The binder covers a surface of an ArsR family transcriptional regulator from unclassified Chloroflexota that is formed by short stretches of helix, a strand with its adjoining loop, and a C-terminal segment rich in cysteine and proline. The target sequence may represent one domain of the protein.

Target sequence: MQVYKAQADLIKALAHPTRLQILEILAVEESCVCHLTAILSQRQPYVSQQLMTLRNAGLVLDRKDGVMVYYRLAAPCIATLITLTRQLVSEAEGSLAFPPVPRSPVSGCPCPKCQGVGCWN

The starting design is a helical minibinder of 92 residues: DEYDRIERLGEEYKKKGDAKSLVKLFLRAARAFGPDAAMQALWAAAKDNPKLLKKIRREIKRAIKTASKKDREVLRFLLRLTENRIRKLAAQ

This is the structural model for those sequences.
């Protein structure tokens, strides 16, 4: 019973459009909050809240590099899981297409990677 | 809310060219919402304005001299972003 509760809690953390988009972006490369906000066109406190939900569920990890915090997927299998959920949607809704996931550099993002200073100490 | 207030003040200080108030606002944003918010506030205010960026650079250098350890770390980061942007604009 407890293992199915843990599994359900993980799935509940996935069950949100913005959190799914965040996981897709992180599957391409690790990102700071400002990079995510630029791609998602969302306010920074909202994106930070979604990241905290994902982190508390064990789906993302963070690391500090100076003042910056970068987020990444906790395990490669998370990317596989997201891919499989996209396949299910495509089979059920054959006319729906997922947009391509942007890579650095992203227009309007001031993060070090997008500004060409990807070596942070 | 505080995020809305920061955005409104940022636009006000941008229009006035008030770099000293902008740098104080960047620190306020960093304290309330983390360093990413300070970066975004700087970008919104000045990314395409080299005159304002040069004023911001001067004010950051001044603020570093009296800043707390935590604030100084943010200011050094913002200084690097500002200097990099000035260089990129000059190269256009």
């Amino acid at each position: 019973m407890q293992v199915y509760k843990a599994q359900a809690d993980l799935i509940k953390a996935l069950a949100h459009p913005t959190r799914l988009q965040i996981l897709e972006i992180l599957a391409v490369e690790e990102s700071c909050v400002c990079h995510l906000t630029a791609i998602l066109s969302q306010r920074q406190p909202y994106v930070s809240q979604q990241l905290m939900t994902l982190r508390n569920a064990g789906l993302v990890l963070d690391r500090k590099d100076g003042v910056m915090v970068y987020y990444r997927l906790a395990a490669p299998c998370i990317a596989t899981l997201i891919t499989l959920t996209r396949q299910l949607v495509s089979e059920a809704e054959g006319s729906l297409a997922f947009p391509p996931v942007p890579r650095s550099p992203v227009s309007g993002c001031p993060c070090p990677k997008c500004q060409g200073v990807g070596c942070w100490n | 809310d505080e995020y809305d207030r920061i955005e409104r003040l940022g636009e006000e200080y941008k229009k006035k060219g008030d770099a000293k108030s902008l740098v104080k606002l960047f620190l306020r944003a960093a304290r309330a919402f983390g360093p990413d918010a300070a970066m975004q506030a700087l970008w919104a205010a000045a990314k395409d304005n080299p005159k304002l960026l040069k004023k911001i650079r001067r004010e950051i250098k001044r603020a570093i001299k009296t800043a707390s350890k935590k604030d100084r770390e943010v200011l050094r980061f913002l200084l690097r972003l500002t200097e990099n942007r000035i260089r990129k604009l000059a190269a256009q």

All structures and binding outcomes here are computer predictions, and none has been measured.

At the start, binder helices 1 and 2 meet target Arg43, Gln44 and Pro45. Helix 3 lies across target Val33, Cys34, Val67, Met68 and Pro110, while helix 5 runs from target Val67 to the C-terminal segment. Each mutant is made from the best design so far and compared with it.

The first mutant is Trp43Phe/Leu81Met. Binder Trp43, in helix 3, rests on target Pro110 and Gln115, and Leu81, in helix 5, also touches Pro110. This variant is predicted to be a stronger binder than the starting design, and both changes are carried forward. Phe43 keeps the old contacts and adds target Gly108 and Cys109, while Met81 shifts to target Pro112, Gln115 and Val117. Binder Pro35 also gains target Met68, and Met39 gains target Pro112. A smaller ring and a flexible nonpolar chain may fit the C-terminal segment more closely, although neither change can be credited alone.

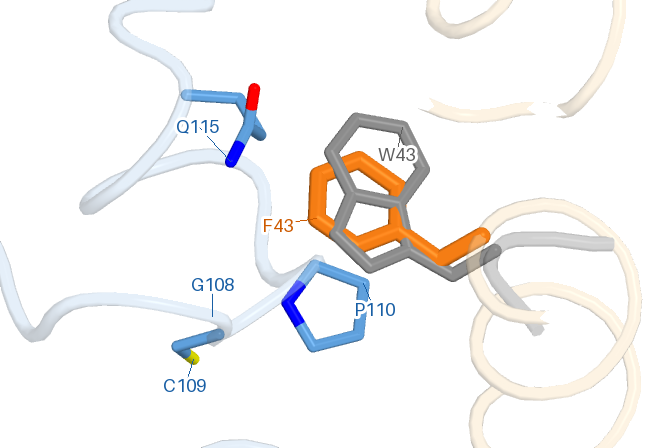
Trp43Phe beside target Gly108, Cys109, Pro110 and Gln115, with the old side chain in gray, the new one in orange and target residues in blue. Dashes in these pictures mark polar contacts in a single prediction; the text follows the consensus of the predictions, so the two can differ.

Met81Gln replaces the methionine lying against target Pro112, Gln115 and Val117. In the prediction, this mutant seems to bind much less strongly than the best design so far, and it cannot be placed reliably on the target. Glutamine is close to methionine in length, so the likely cost is putting a polar amide on a largely nonpolar patch.

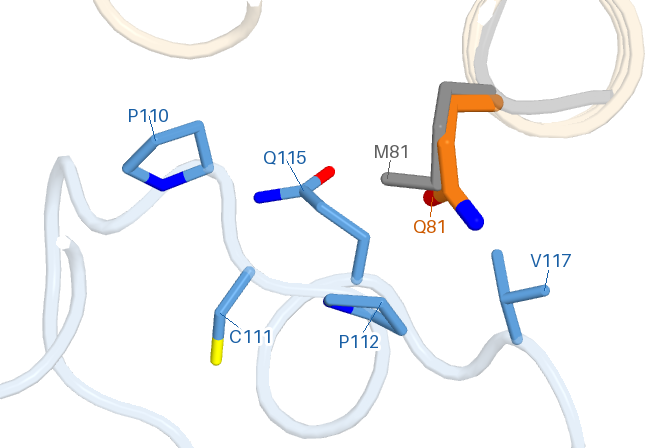
Met81Gln, laid onto the earlier design's pose, with target Pro110, Cys111, Pro112, Gln115 and Val117.

In Phe33Tyr/Phe43Leu, the original Phe33 of helix 2 makes a backbone hydrogen bond to target Gln44 and touches Pro45, while Phe43 covers target Gly108 to Pro110 and Gln115. Set against the best design so far, the pair is predicted to underperform by a wide margin. Tyr33 preserves its contacts, but Leu43 reaches only Pro110. Binder Met81 loses target Pro112 and Gln115, and Pro35 loses target Met68. Removing the flat ring at position 43 is the more plausible cause, though it is not isolated here.

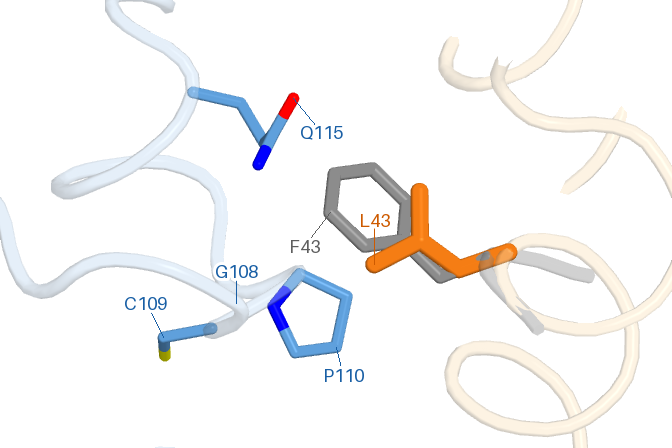
Phe43Leu with target Gly108, Cys109, Pro110 and Gln115.

Tyr3Arg/Glu7Tyr alters helix 1, where Tyr3 lies on target Arg43, Gln44 and Pro45, and Glu7 only grazes Arg43. The mutant is expected to be a much weaker binder than the best design so far. Arg3 retains only Pro45, and Tyr7 finds no lasting partner. Among other shifts, binder Asp36 loses its hydrogen bond to target Val33. Together the changes add a positive charge and remove a negative one near target Arg43, which may compound the loss of aromatic packing.

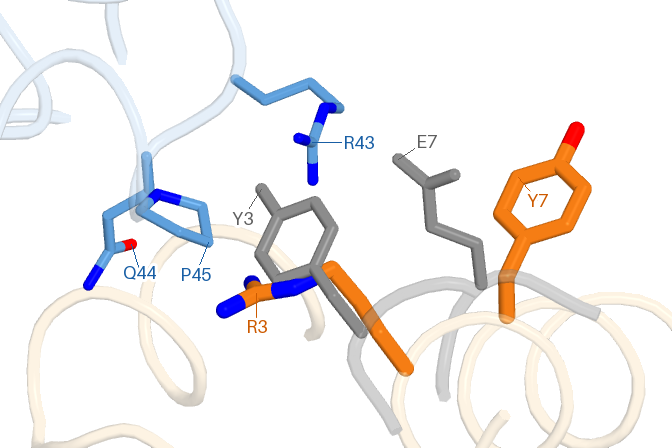
Tyr3Arg/Glu7Tyr with target Arg43, Gln44 and Pro45.

Asp36Gly removes a helix 3 side chain that sits against target Val33 and Cys34 and hydrogen bonds to their backbone. It appears from the model that this variant binds less strongly than the best design so far. Gly36 only brushes target Cys34, Gln44 and Met68, and new contacts from binder Arg80 and Lys88 do not compensate. A short carboxylate is well suited to accepting bonds from exposed backbone amides, and glycine probably gives up that anchor.

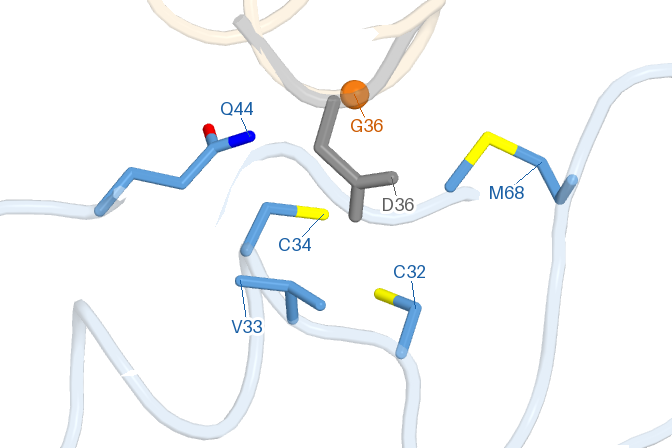
Asp36Gly with target Cys32, Val33, Cys34, Gln44 and Met68.

Asn84Lys changes a helix 5 residue that hydrogen bonds to the backbone of target Gln115 and touches Val117. The substitution falls far short of the best design so far in predicted binding. Lys84 lies along target Gln115, Gly116 and Val117 without making the hydrogen bond. The compact amide seems to supply a precisely placed bond that broader contact cannot replace.

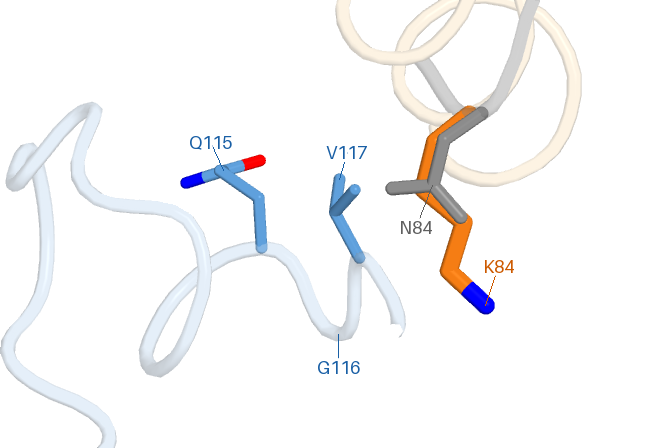
Asn84Lys with target Gln115, Gly116 and Val117.

Glu73Arg/Met81Phe involves two helix 5 residues, Glu73 on target Val67 and Met81 on target Pro112, Gln115 and Val117. This variant is computed to be a weaker binder than the best design so far. Arg73 keeps Val67 and adds a hydrogen bond to the backbone of target Gly66. Phe81 leaves the methionine's partners for target Pro110 and Trp120, and binder Pro35 loses target Met68. The rigid ring may fit poorly where methionine lay, but the charge reversal could also contribute.

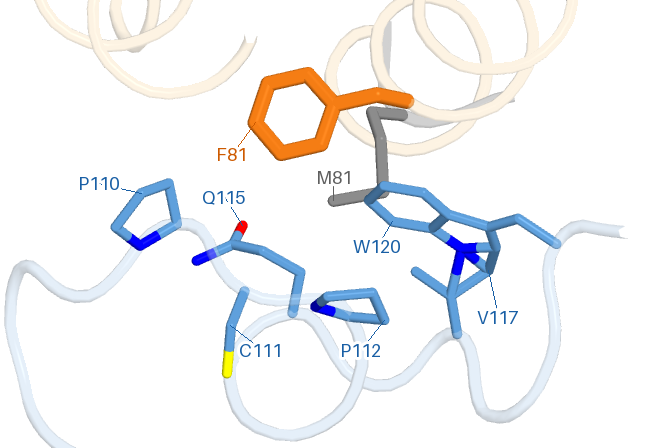
Met81Phe with target Pro110, Pro112, Gln115, Val117 and Trp120.

Val74Ala shortens a helix 5 residue that makes only marginal contact with target Val67. The model suggests that this mutant binds far less strongly than the best design so far, and it yields no dependable arrangement of the complex. So small a contact does not explain the result. Valine may instead support the packing of the binder's own helices.

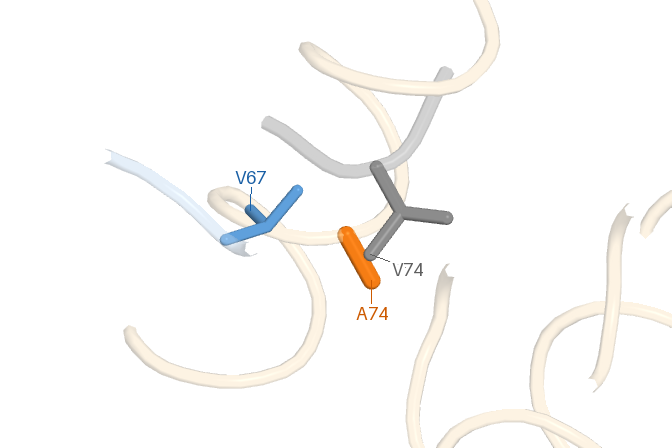
Val74Ala with target Val67.

Phe43Asn replaces the ring covering target Gly108, Cys109, Pro110 and Gln115. Compared with the best design so far, it is predicted to underperform. Asn43 touches only Pro110, as leucine did. With both a polar and an aliphatic replacement covering less of the target, the breadth of an aromatic ring appears to matter here.

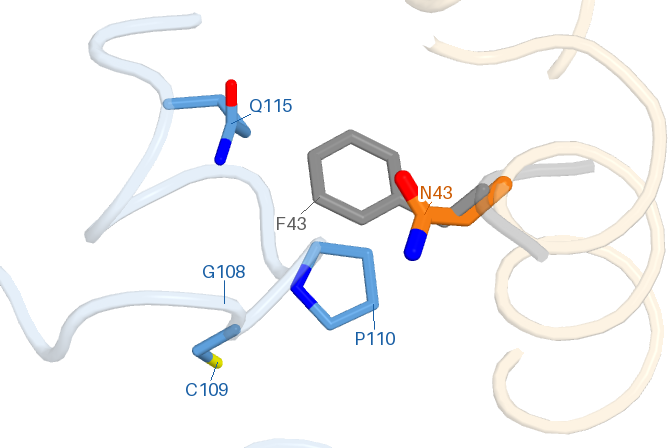
Phe43Asn with target Gly108, Cys109, Pro110 and Gln115.

Phe77Tyr adds a hydroxyl to the helix 5 ring that sits on target Val67, Met68 and Pro112. The variant is modelled as a weaker binder than the best design so far. Tyr77 trades Pro112 for target Trp120. Binder Arg80 and Met81 gain contacts, but Met39 loses target Cys111 and Pro112, and Pro35 loses target Met68. The hydroxyl probably disturbs a closely packed nonpolar cluster.

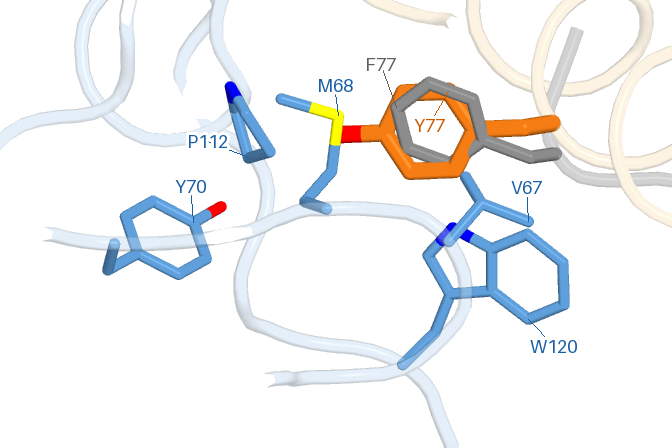
Phe77Tyr with target Val67, Met68, Tyr70, Pro112 and Trp120.

Asp36Arg replaces the aspartate bonded to the backbone of target Val33 and Cys34. It seems, computationally, to bind much less strongly than the best design so far, with no trustworthy docked structure. Arginine cannot accept hydrogen bonds through its side chain and is probably too bulky for the site, which would explain why it fares worse than glycine.

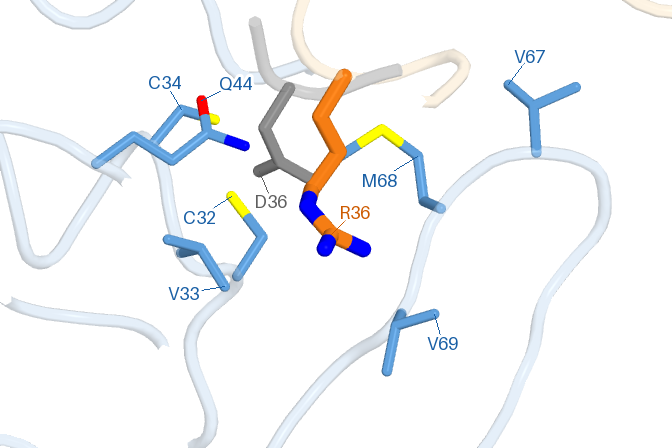
Asp36Arg with target Cys32, Val33, Cys34, Gln44 and Met68.

Arg80Glu/Lys88Glu reverses charges on helix 5, where Arg80 lightly touches target Val117 and Gly118, and Lys88 skims target Cys114 and Gln115. The pair is predicted to trail the best design so far by a large margin, and its position on the target is unresolved. These light contacts do not account for the loss. Altered electrostatics, within the binder or toward the target, could be responsible, and the two changes cannot be separated.

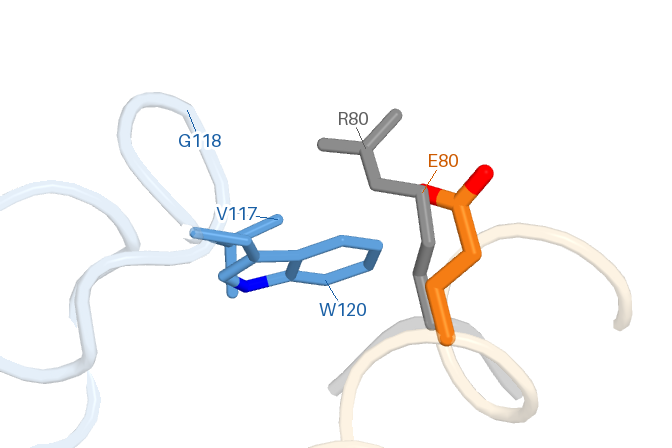
Arg80Glu with target Val117, Gly118 and Trp120.

Pro35Val changes the start of helix 3, where proline contacts target Val67 and Met68. This variant is predicted to be a stronger binder than the best design so far and is carried forward. Val35 has the same partners, while binder Arg80 gains target Trp120 and Phe33 loses target Pro45. The contacts do not clearly explain the gain, but branched valine may fit this nonpolar surface better or let the helix settle differently.

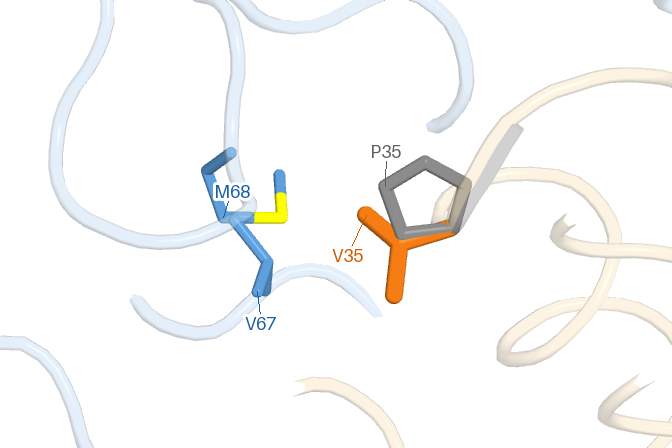
Pro35Val with target Val67 and Met68.

Ile60Met lies in helix 4, at a position with no persistent target contact. The mutant appears in the model to bind about as strongly as the best design so far and is not retained. Met60 also stays clear of the target, although binder Phe33 regains target Pro45. A conservative exchange away from the interface is evidently tolerated.

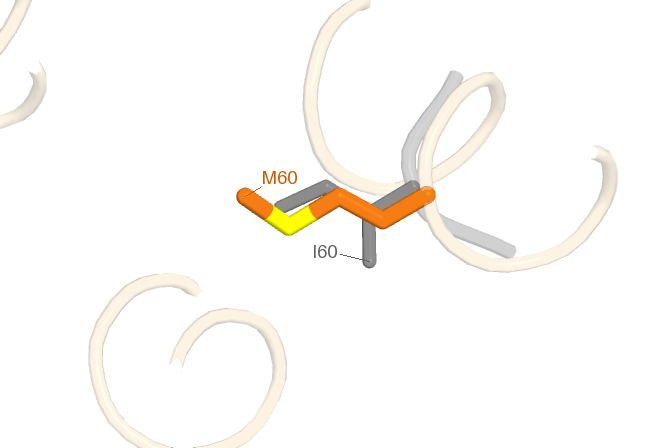
Ile60Met, with no target residue near enough to be drawn.

Asp4Glu lengthens the helix 1 residue that forms a salt bridge with target Arg43. In predicted binding it matches the best design so far, which remains unchanged. Glu4 makes only glancing contact with Arg43. This particular salt bridge therefore seems dispensable, at least while a negative charge remains nearby.

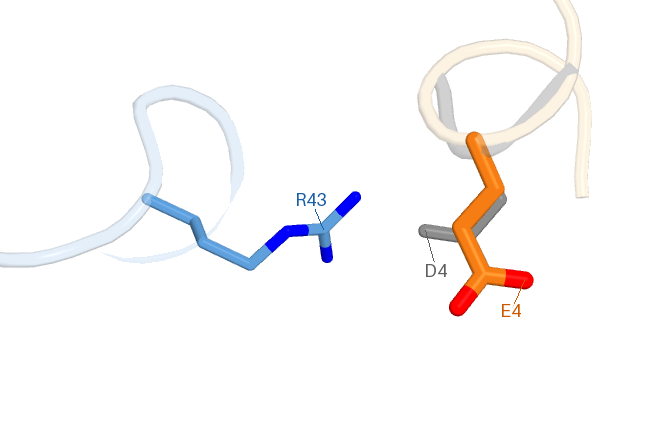
Asp4Glu with target Arg43.

In Ala37Leu/Arg80Lys, the original Ala37 of helix 3 makes a backbone hydrogen bond to target Gln44, and Arg80 rests on target Trp120. The mutant is expected to be a far weaker binder than the best design so far. Leu37 presses on Gln44 without the bond, and Lys80 touches target Val117 and Trp120. Binder Gln40 and Lys88 gain hydrogen bonds, but Met39 loses target Cys111 and Pro112. Leucine's bulk may displace helix 3, although a cost from losing the arginine cannot be excluded.

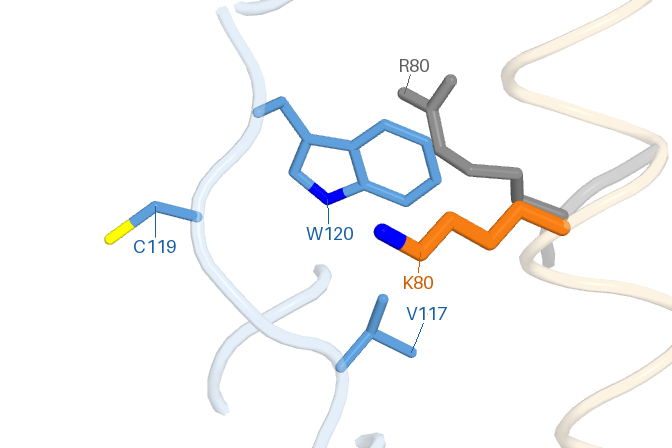
Arg80Lys with target Val117, Cys119 and Trp120.

Asp4Glu/Gln40Glu changes both the salt bridge partner of target Arg43 and a helix 3 glutamine in loose contact with target Cys34, Thr37, Gln44 and Pro110. The prediction indicates that it binds less strongly than the best design so far. Glu4 again scarcely reaches Arg43, while Glu40 packs against Cys34 and Gln44 and hydrogen bonds to Thr37. However, binder Ala37 loses its bond to Gln44, Met39 loses target Cys111, and Arg80 loses target Trp120. Because Asp4Glu alone is neutral, Gln40Glu is the likely cause, perhaps through burial of a charge near binder Asp36.

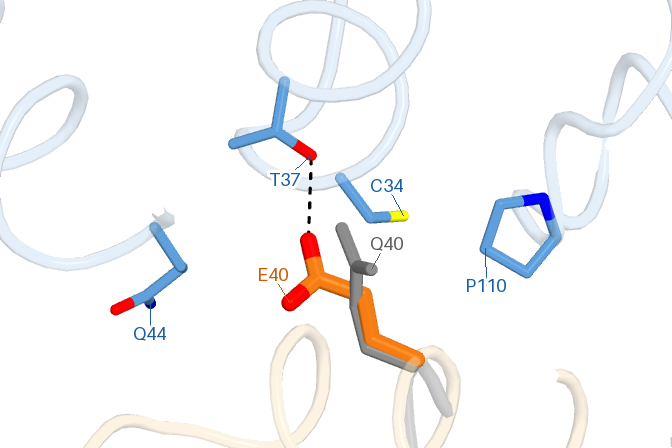
Gln40Glu with target Cys34, Thr37, Gln44 and Pro110.

Phe33Tyr/Ala37Ser adds a hydroxyl to each of two residues that make backbone hydrogen bonds with target Gln44. The pair is computed to perform on a level with the best design so far and is not adopted. Both bonds persist, Tyr33 touches target Pro45, and binder Asp1 forms a salt bridge with target Arg43, while Arg80 loses target Trp120. Serine is apparently small enough to preserve the geometry. Tolerance of Tyr33 here also points toward Phe43Leu as the cause of the earlier loss.

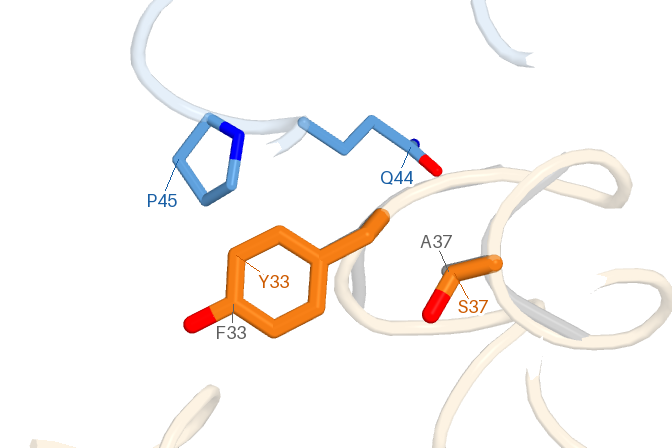
Phe33Tyr/Ala37Ser with target Gln44 and Pro45.

The best design overall is Pro35Val/Trp43Phe/Leu81Met, which has a confidently modelled interface and is predicted to bind far more strongly than the starting design.

Final sequence: DEYDRIERLGEEYKKKGDAKSLVKLFLRAARAFGVDAAMQALFAAAKDNPKLLKKIRREIKRAIKTASKKDREVLRFLLRMTENRIRKLAAQ

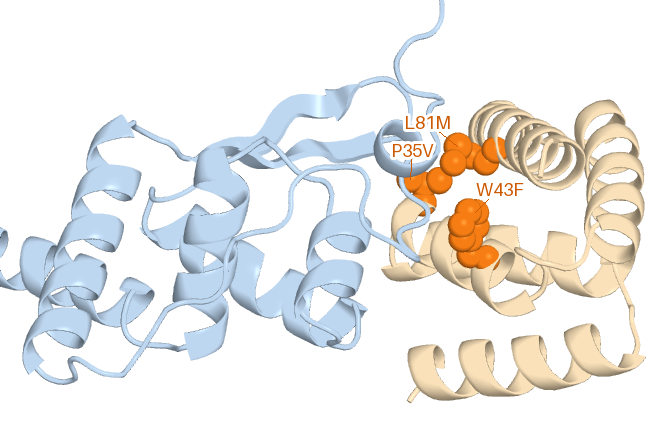
The final complex, with the target in pale blue, the binder in pale orange and side chains that differ from the start as orange spheres.

For this target, the predictions favor a nonpolar face built from binder helices 3 and 5. It has valine at 35 and phenylalanine at 77 against target Val67 and Met68, with methionine at 39, phenylalanine at 43 and methionine at 81 covering the segment around target Pro110 and Pro112. Short polar side chains appear to anchor this face, with Asp36 bonded to the backbone of target Val33 and Cys34, and Asn84 to that of target Gln115. A small residue at 37 preserves the bond to target Gln44. Binder Tyr3 and acidic neighbors are preferred near target Arg43, though that evidence comes largely from a combined change.

The predictions disfavor polar groups at 43, 77 and 81, long basic side chains at 36 and 84, and shortening of Asp36 or Val74. Less directly, they argue against a charge at 40, bulk at 37 and making both 80 and 88 acidic. Extra contacts alone are a poor guide, since several mutants gain them and still lose predicted binding strength.